User: The target is the putative isomerase YddE from Clostridium: MKYYVVDAFTDEVFKGNPAGVCVLDKWLQEDVMQKIAAENNLSETAFVVKGKNEYELRWFTPKAEIDLCGHATLGTSCVVSNYVDVGTDKMIFHTVSGILEVNRKSDFVSRCFYPKSGVNEDPVTGSAHSNLIPFWSKRLNKDKMIAKQLSKRGGTLYCELCGDRVKISGRASIYMIGNINI

The starting antibody Fv is: VH: QVQLQQSGPRLVRPSQTLSLTCAISGDSVSNTDDYWSWIRQSPSRGLEWLGRTYYYNIWANDYAVSVKSRITVNPDTSRNQFTLQLNSVTPEDTALYYCARASDLGNLPGSLIFDYWGQGTLVTVSS VL: QSALTQPASVSGSPGQSITISCTGTSSYVGPDNPVNWYQQHPDKAPKVLLYEVSNRPSGVSSRFSGSKSGNTASLTISGLQAEDQADYHCSSRLGMNSGVFGGGTKLTVL

Modelled complex:
Amino acid sequence: MKYYVVDAFTDEVFKGNPAGVCVLDKWLQEDVMQKIAAENNLSETAFVVKGKNEYELRWFTPKAEIDLCGHATLGTSCVVSNYVDVGTDKMIFHTVSGILEVNRKSDFVSRCFYPKSGVNEDPVTGSAHSNLIPFWSKRLNKDKMIAKQLSKRGGTLYCELCGDRVKISGRASIYMIGNINI
Amino acid sequence: QVQLQQSGPRLVRPSQTLSLTCAISGDSVSNTDDYWSWIRQSPSRGLEWLGRTYYYNIWANDYAVSVKSRITVNPDTSRNQFTLQLNSVTPEDTALYYCARASDLGNLPGSLIFDYWGQGTLVTVSS
Amino acid sequence: QSALTQPASVSGSPGQSITISCTGTSSYVGPDNPVNWYQQHPDKAPKVLLYEVSNRPSGVSSRFSGSKSGNTASLTISGLQAEDQADYHCSSRLGMNSGVFGGGTKLTVL
Repeated sequence: MKYYVVDAFTDEVFKGNPAGVCVLDKWLQEDVMQKIAAENNLSETAFVVKGKNEYELRWFTPKAEIDLCGHATLGTSCVVSNYVDVGTDKMIFHTVSGILEVNRKSDFVSRCFYPKSGVNEDPVTGSAHSNLIPFWSKRLNKDKMIAKQLSKRGGTLYCELCGDRVKISGRASIYMIGNINI
Repeated sequence: QVQLQQSGPRLVRPSQTLSLTCAISGDSVSNTDDYWSWIRQSPSRGLEWLGRTYYYNIWANDYAVSVKSRITVNPDTSRNQFTLQLNSVTPEDTALYYCARASDLGNLPGSLIFDYWGQGTLVTVSS
Repeated sequence: QSALTQPASVSGSPGQSITISCTGTSSYVGPDNPVNWYQQHPDKAPKVLLYEVSNRPSGVSSRFSGSKSGNTASLTISGLQAEDQADYHCSSRLGMNSGVFGGGTKLTVL
């Protein structure tokens, strides 16, 4: 099965936030997906299954499945638009946290992020427990900001408030393309 | 063209294992496009999806929470069949049992759209 | 008790239109969950009528139509005919991996 490592929130490899992306034709057993995520040992591994017109998306840390992962979703959309459904501008992902719509404009991948308790994807409030999301700035306008990750890897996010949801945008760079044998 | 033919005992004693077989013609149990399900029907509960098996690199199963601790659905590629085993049955497991193929007609993966059904097997659980 | 609620029975006269409802929580009938409909004549296996709310498989009459609003899906049968007398079942999924059915509705054509 095809496996990708994508550096999210950057247009340069070795920067941003890396995510694994496993492209499936059907779901694997949960314990198999958990073992793959643990073996690959990135912060998150996304598993995406293509239906006829839409996708299903799940995210695993090395230890457990999680409800939502913004950088892994951006990474998945990069893989889908460049390698799975080449040239698609719009992707619909069905997840346990609801429908996520991702729109691609040129080299810029966008998604709508529905706020949910207990996820690390709150760029409006700024910091997470990792050094992924720096905070500042309301320098743009009341509904738009740019966030820069201050870690050694760096990264740039564009955030927009859309009512009760947050739209997160950024670039992504493919680091690795490979095959997992199971 | 696709046909599902069921076989198995119609009477099972309480605490025993219910075992049914579904033979497939016109398709393959290992066809990666298809899902193979067991569904039962009783007057008190109506239709009840029990579980499925399917092949994608390895064999996978999904089971309804209500029977998850007692159910096994296995493929048999050599005979082009799949089986239901339901352990520790009680009279509440008395039902008309169907095997069914899930079609890939819809937009979403992991289809639960059942386009071909077996003829049904009435299984009675009593002593 | 089923996670999807259908009326136990409905009736109509030939030529009328009738509607059968299927109601659940947003986990079963919400925007993310497809709803399918099956027709079952006596002593026969169910046959798919509609999938993903409103799509008809090849060979299903256009008299059968479907819709969804809020947490309720609806099957409408127009131009009721004697052969429409059957049981009707809705189904959905829970999460990505499990199927669920409604309790079923017996349609009587008077």

Advisor: All structures and binding effects here are computed estimates, and none has been tested by experiment.

User: With each chain numbered sequentially, and H: and L: marking the binder's heavy and light chains, what does D to Y at position H:34 do?

Advisor: It is predicted to diminish binding relative to the parent, meaning the best design so far. The edit replaces an acid with an aromatic ring in CDR-H1, but neither design docks reliably, so contacts cannot explain the result.

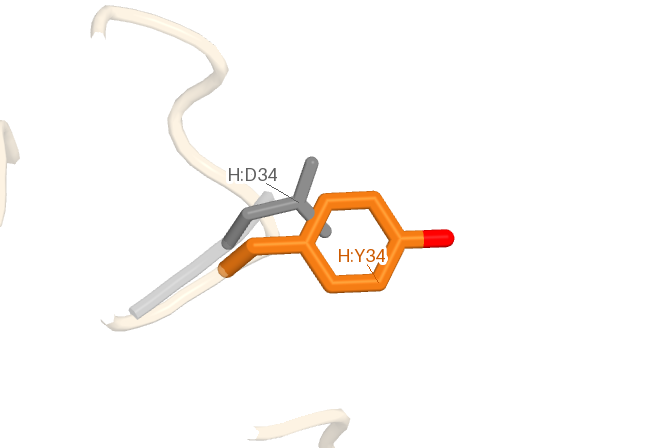
D to Y at position H:34, with the old side chain gray and the new orange; target residues, blue in close-ups, are too distant to appear. Each close-up shows one of several predicted models, with close polar atoms joined by dashes; the discussion ignores those that don't recur across predictions.

User: What about Y to W at position H:56 with L to Q at position H:108?

Advisor: This mutant ranks lower than the parent. It enlarges a ring in CDR-H2 and makes a CDR-H3 side chain polar. Its placement stays uncertain, and the two effects cannot be separated.

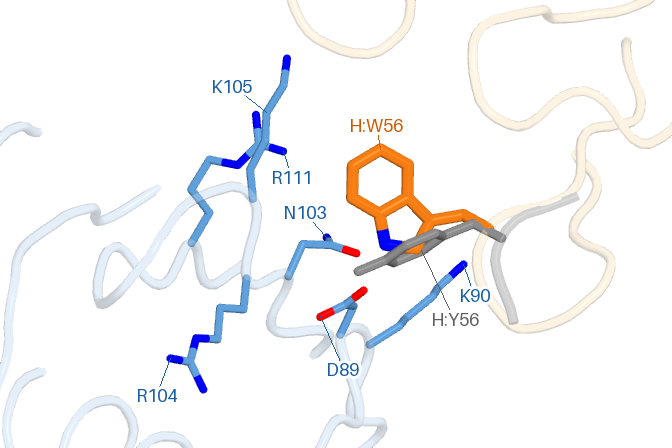
Y to W at position H:56, with the old binder overlaid on the new pose, beside target D89, K90, N103, R104, K105 and R111.

User: And W to T at position H:59?

Advisor: The edit is predicted to be deleterious. CDR-H2 loses a bulky aromatic group, but there is no dependable model of the complex to show why that matters.

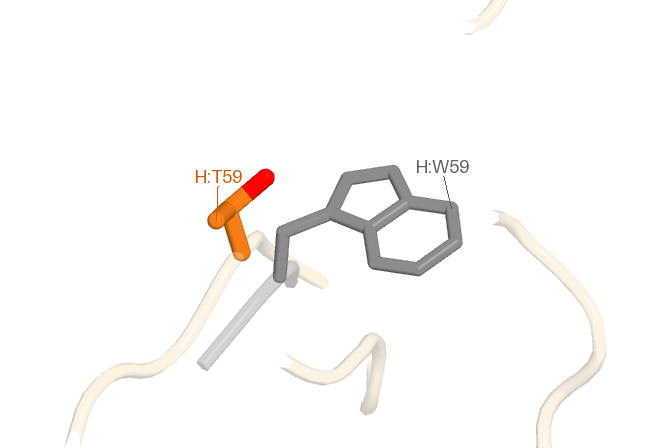
W to T at position H:59, with no target residue near enough to draw.

User: How does N to F at position H:57 fare?

Advisor: It is inferior by the score. A small CDR-H2 amide becomes a hydrophobic ring, and the binding mode remains unresolved.

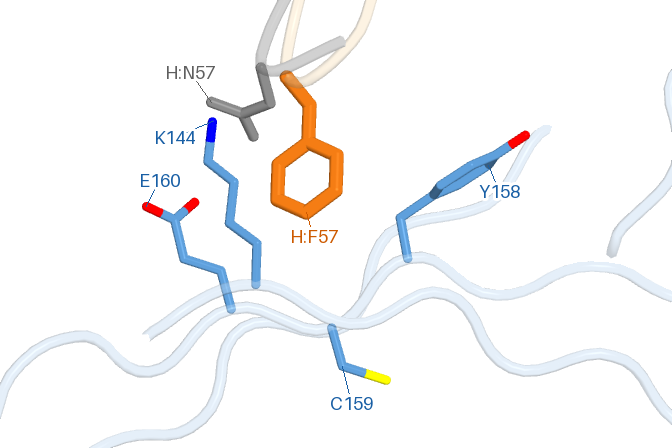
N to F at position H:57, with the old binder overlaid on the new pose, beside target K144, Y158, C159 and E160.

User: What happens with Y to N at position H:54 and R to N at position L:93?

Advisor: The mutant is predicted to bind worse. It gives up a ring in CDR-H2 and a positive charge in CDR-L3. With both changed and the docking uncertain, neither can be singled out.

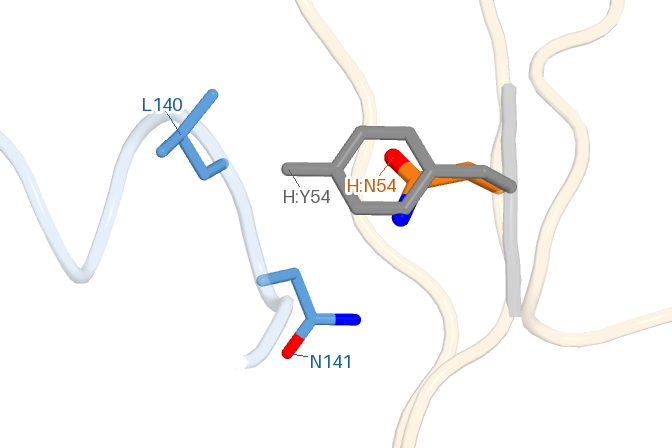
Y to N at position H:54, with the old binder overlaid on the new pose, beside target L140 and N141.

User: And D to W at position H:104?

Advisor: It ranks lower, so the starting design remains the parent. A large indole replaces a short acid in CDR-H3, again without trustworthy contacts to interpret.

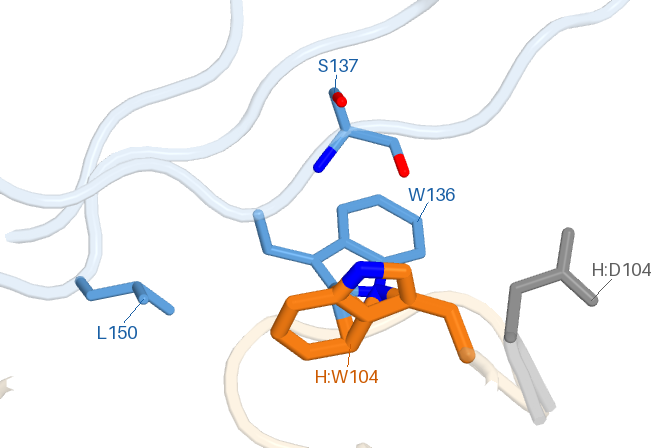
D to W at position H:104, with the old binder overlaid on the new pose, beside target W136, S137 and L150.

User: What does L to F at position H:108 do?

Advisor: It is predicted to boost binding greatly, and this mutant becomes the parent. With leucine the binder has no reliable placement, whereas H:F108 in CDR-H3 rests against target G51, E54, Y55, E56 and H94. Both side chains are hydrophobic, so the gain probably comes from the broad, flat ring fitting this patch better than a branched chain.

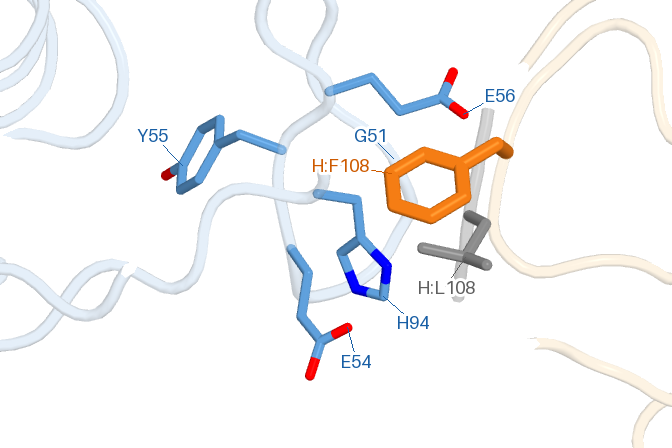
L to F at position H:108, with target G51, E54, Y55, E56 and H94.

User: How about M to F at position L:96?

Advisor: This edit is predicted to be beneficial and is carried forward. The CDR-L3 methionine already lies against target W27, E56, R58 and T95. Phenylalanine keeps those neighbors and also reaches target V96, which suggests that a rigid ring covers this surface more fully than a flexible chain.

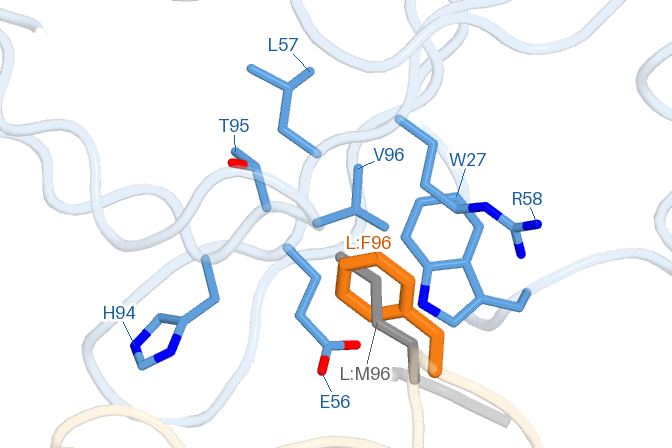
M to F at position L:96, with target W27, E56, L57, R58, H94, T95 and V96.

User: What about N to E at position H:107 together with P to F at position L:34?

Advisor: The mutant is predicted to bind better and becomes the parent. In CDR-H3, H:N107 hydrogen-bonds to the backbone of target K52. Glutamate preserves that bonding, extends it to the backbone of target N53 and E54 and the N53 side chain, and nestles against K52 and N53. It does, however, sit near the like charge of target E54. Nearby, the H:D104 backbone gains a hydrogen bond to target K52.

In CDR-L1, L:P34 makes no consistent contact, while L:F34 meets target H94. Either edit, or both, could account for the gain.

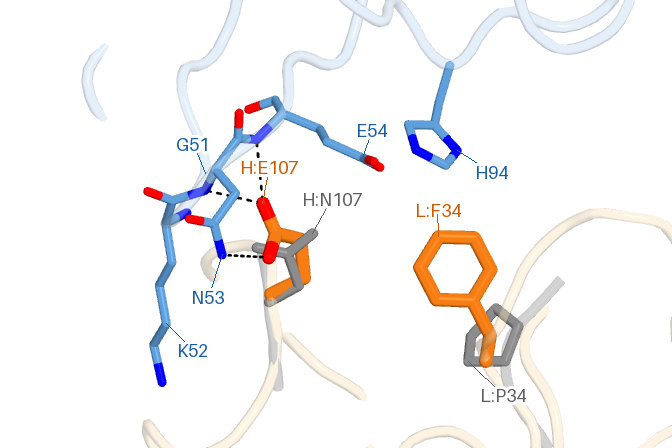
N to E at position H:107 and P to F at position L:34, with target G51, K52, N53, E54 and H94.

User: What does N to I at position H:57 do?

Advisor: It is predicted to be neutral, and the parent stays. H:N57 leans on target I182, and isoleucine additionally reaches target M1 and L28. The extra hydrophobic contact brings no clear advantage.

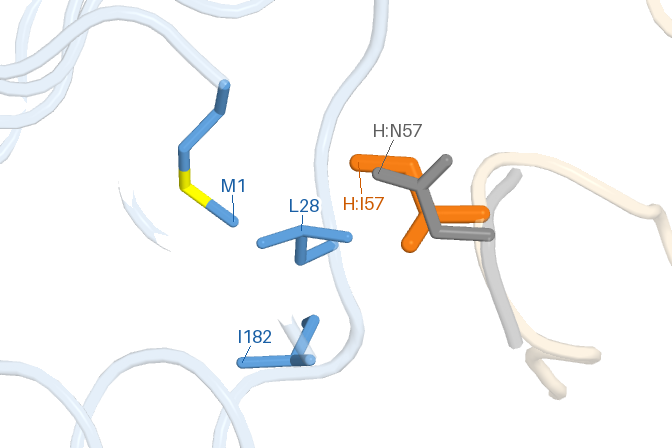
N to I at position H:57, with target M1, L28 and I182.

User: And N to D at position H:57?

Advisor: That edit is predicted to diminish binding. Where asparagine sits against target I182, aspartate only grazes target M1 and I182. The two are similar in size, so the likely cost is placing a charge beside nonpolar side chains.

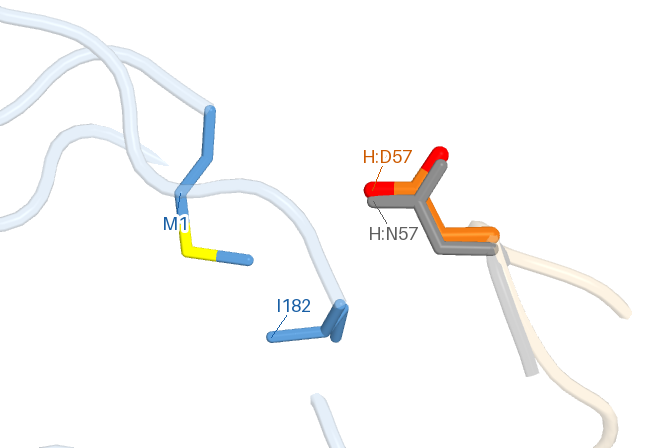
N to D at position H:57, with target M1 and I182.

User: How does D to S at position H:34 compare?

Advisor: It ranks about level with the parent and is not kept. Both residues merely brush target K26, so the acid's charge seems to contribute little.

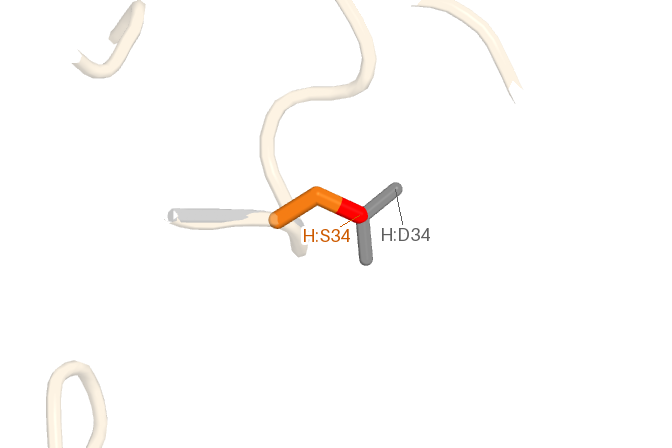
D to S at position H:34, with no target residue near enough to draw.

User: What about Y to W at position H:35 with F to N at position H:108?

Advisor: This mutant is far inferior by the score. In the parent, H:Y35 in CDR-H1 scarcely reaches target K26, while H:F108 covers the patch around target Y55. The mutant no longer docks reliably. Losing the H:108 ring is a plausible cause, given the comparison with leucine, but the bulkier H:W35 may also contribute.

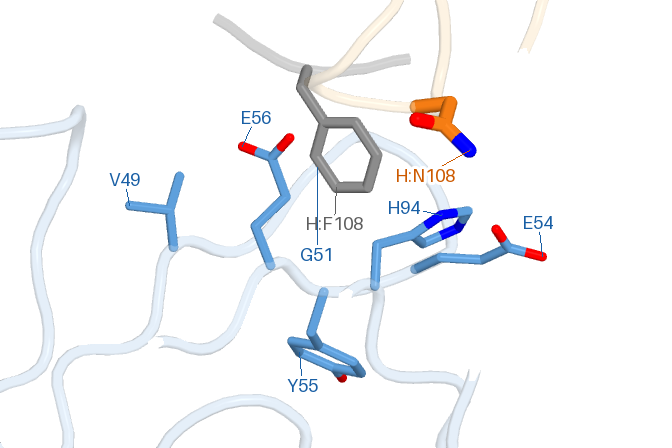
F to N at position H:108, with the mutant overlaid on the earlier pose, beside target V49, G51, E54, Y55, E56 and H94.

User: And Y to L at position H:56?

Advisor: The mutant is predicted to bind far worse. H:Y56 lies across target L24, D25, K26 and L28 and hydrogen-bonds to the D25 backbone, whereas leucine retains only the K26 contact. The binder also shifts: H:Y54 loses its contact with target K26 and its hydrogen bond to the target W27 backbone, and L:F96 leaves target H94, which it touches in the parent. The tyrosine's ring and hydroxyl therefore appear to help position the wider interface.

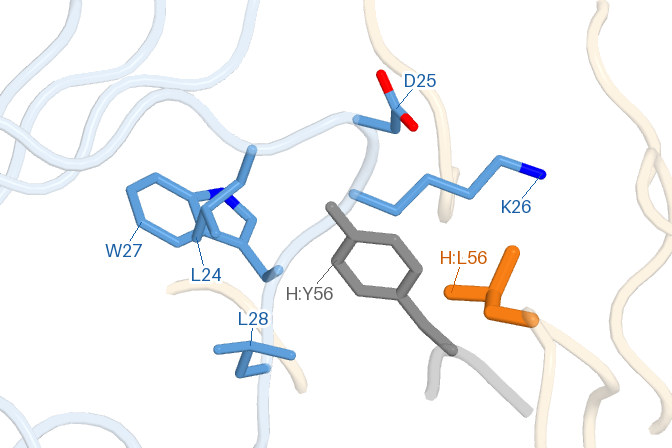
Y to L at position H:56, with target L24, D25, K26, W27 and L28.

User: What does D to Y at position H:33 do?

Advisor: It is predicted to leave binding about unchanged, so the parent stays. Either CDR-H1 side chain only skims target K26, and the ring finds no new surface to cover.

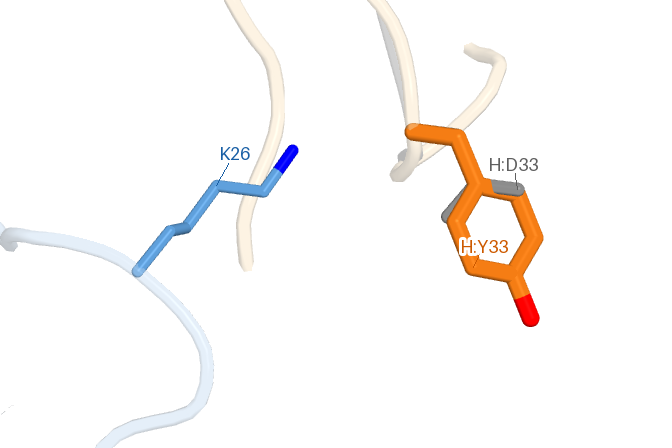
D to Y at position H:33, with target K26.

User: Which design ranks highest overall?

Advisor: The one carrying H:E107, H:F108, L:F34 and L:F96. It ranks far higher than the start, and its interface is predicted with confidence: VH: QVQLQQSGPRLVRPSQTLSLTCAISGDSVSNTDDYWSWIRQSPSRGLEWLGRTYYYNIWANDYAVSVKSRITVNPDTSRNQFTLQLNSVTPEDTALYYCARASDLGEFPGSLIFDYWGQGTLVTVSS VL: QSALTQPASVSGSPGQSITISCTGTSSYVGPDNFVNWYQQHPDKAPKVLLYEVSNRPSGVSSRFSGSKSGNTASLTISGLQAEDQADYHCSSRLGFNSGVFGGGTKLTVL

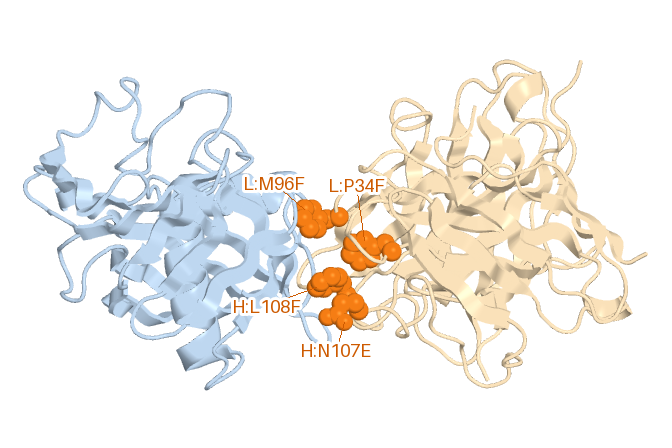
The whole final complex, with the target pale blue, the binder pale orange and side chains that differ from the start as orange spheres.

User: What does this target want from a binder?

Advisor: The predictions favor aromatic side chains at the main contact points. Single edits support phenylalanine at H:108 against the patch around target Y55, tyrosine at H:56 along target L24 to L28, and phenylalanine at L:96 near target W27, R58 and V96. They also favor H:E107, bonding to the target K52 loop, and L:F34, against target H94, though the evidence covers those only as a pair.

The model adds polar contacts whose individual value is untested: H:Y54 bonds to the target W27 backbone, and L:R93 forms a salt bridge with target E56.

Position H:57 accepts asparagine or isoleucine, while tyrosine at H:33 or serine at H:34 changes little. The predictions argue against aspartate at H:57 and, most strongly, against giving up the rings at H:56 or H:108, even for hydrophobic leucine.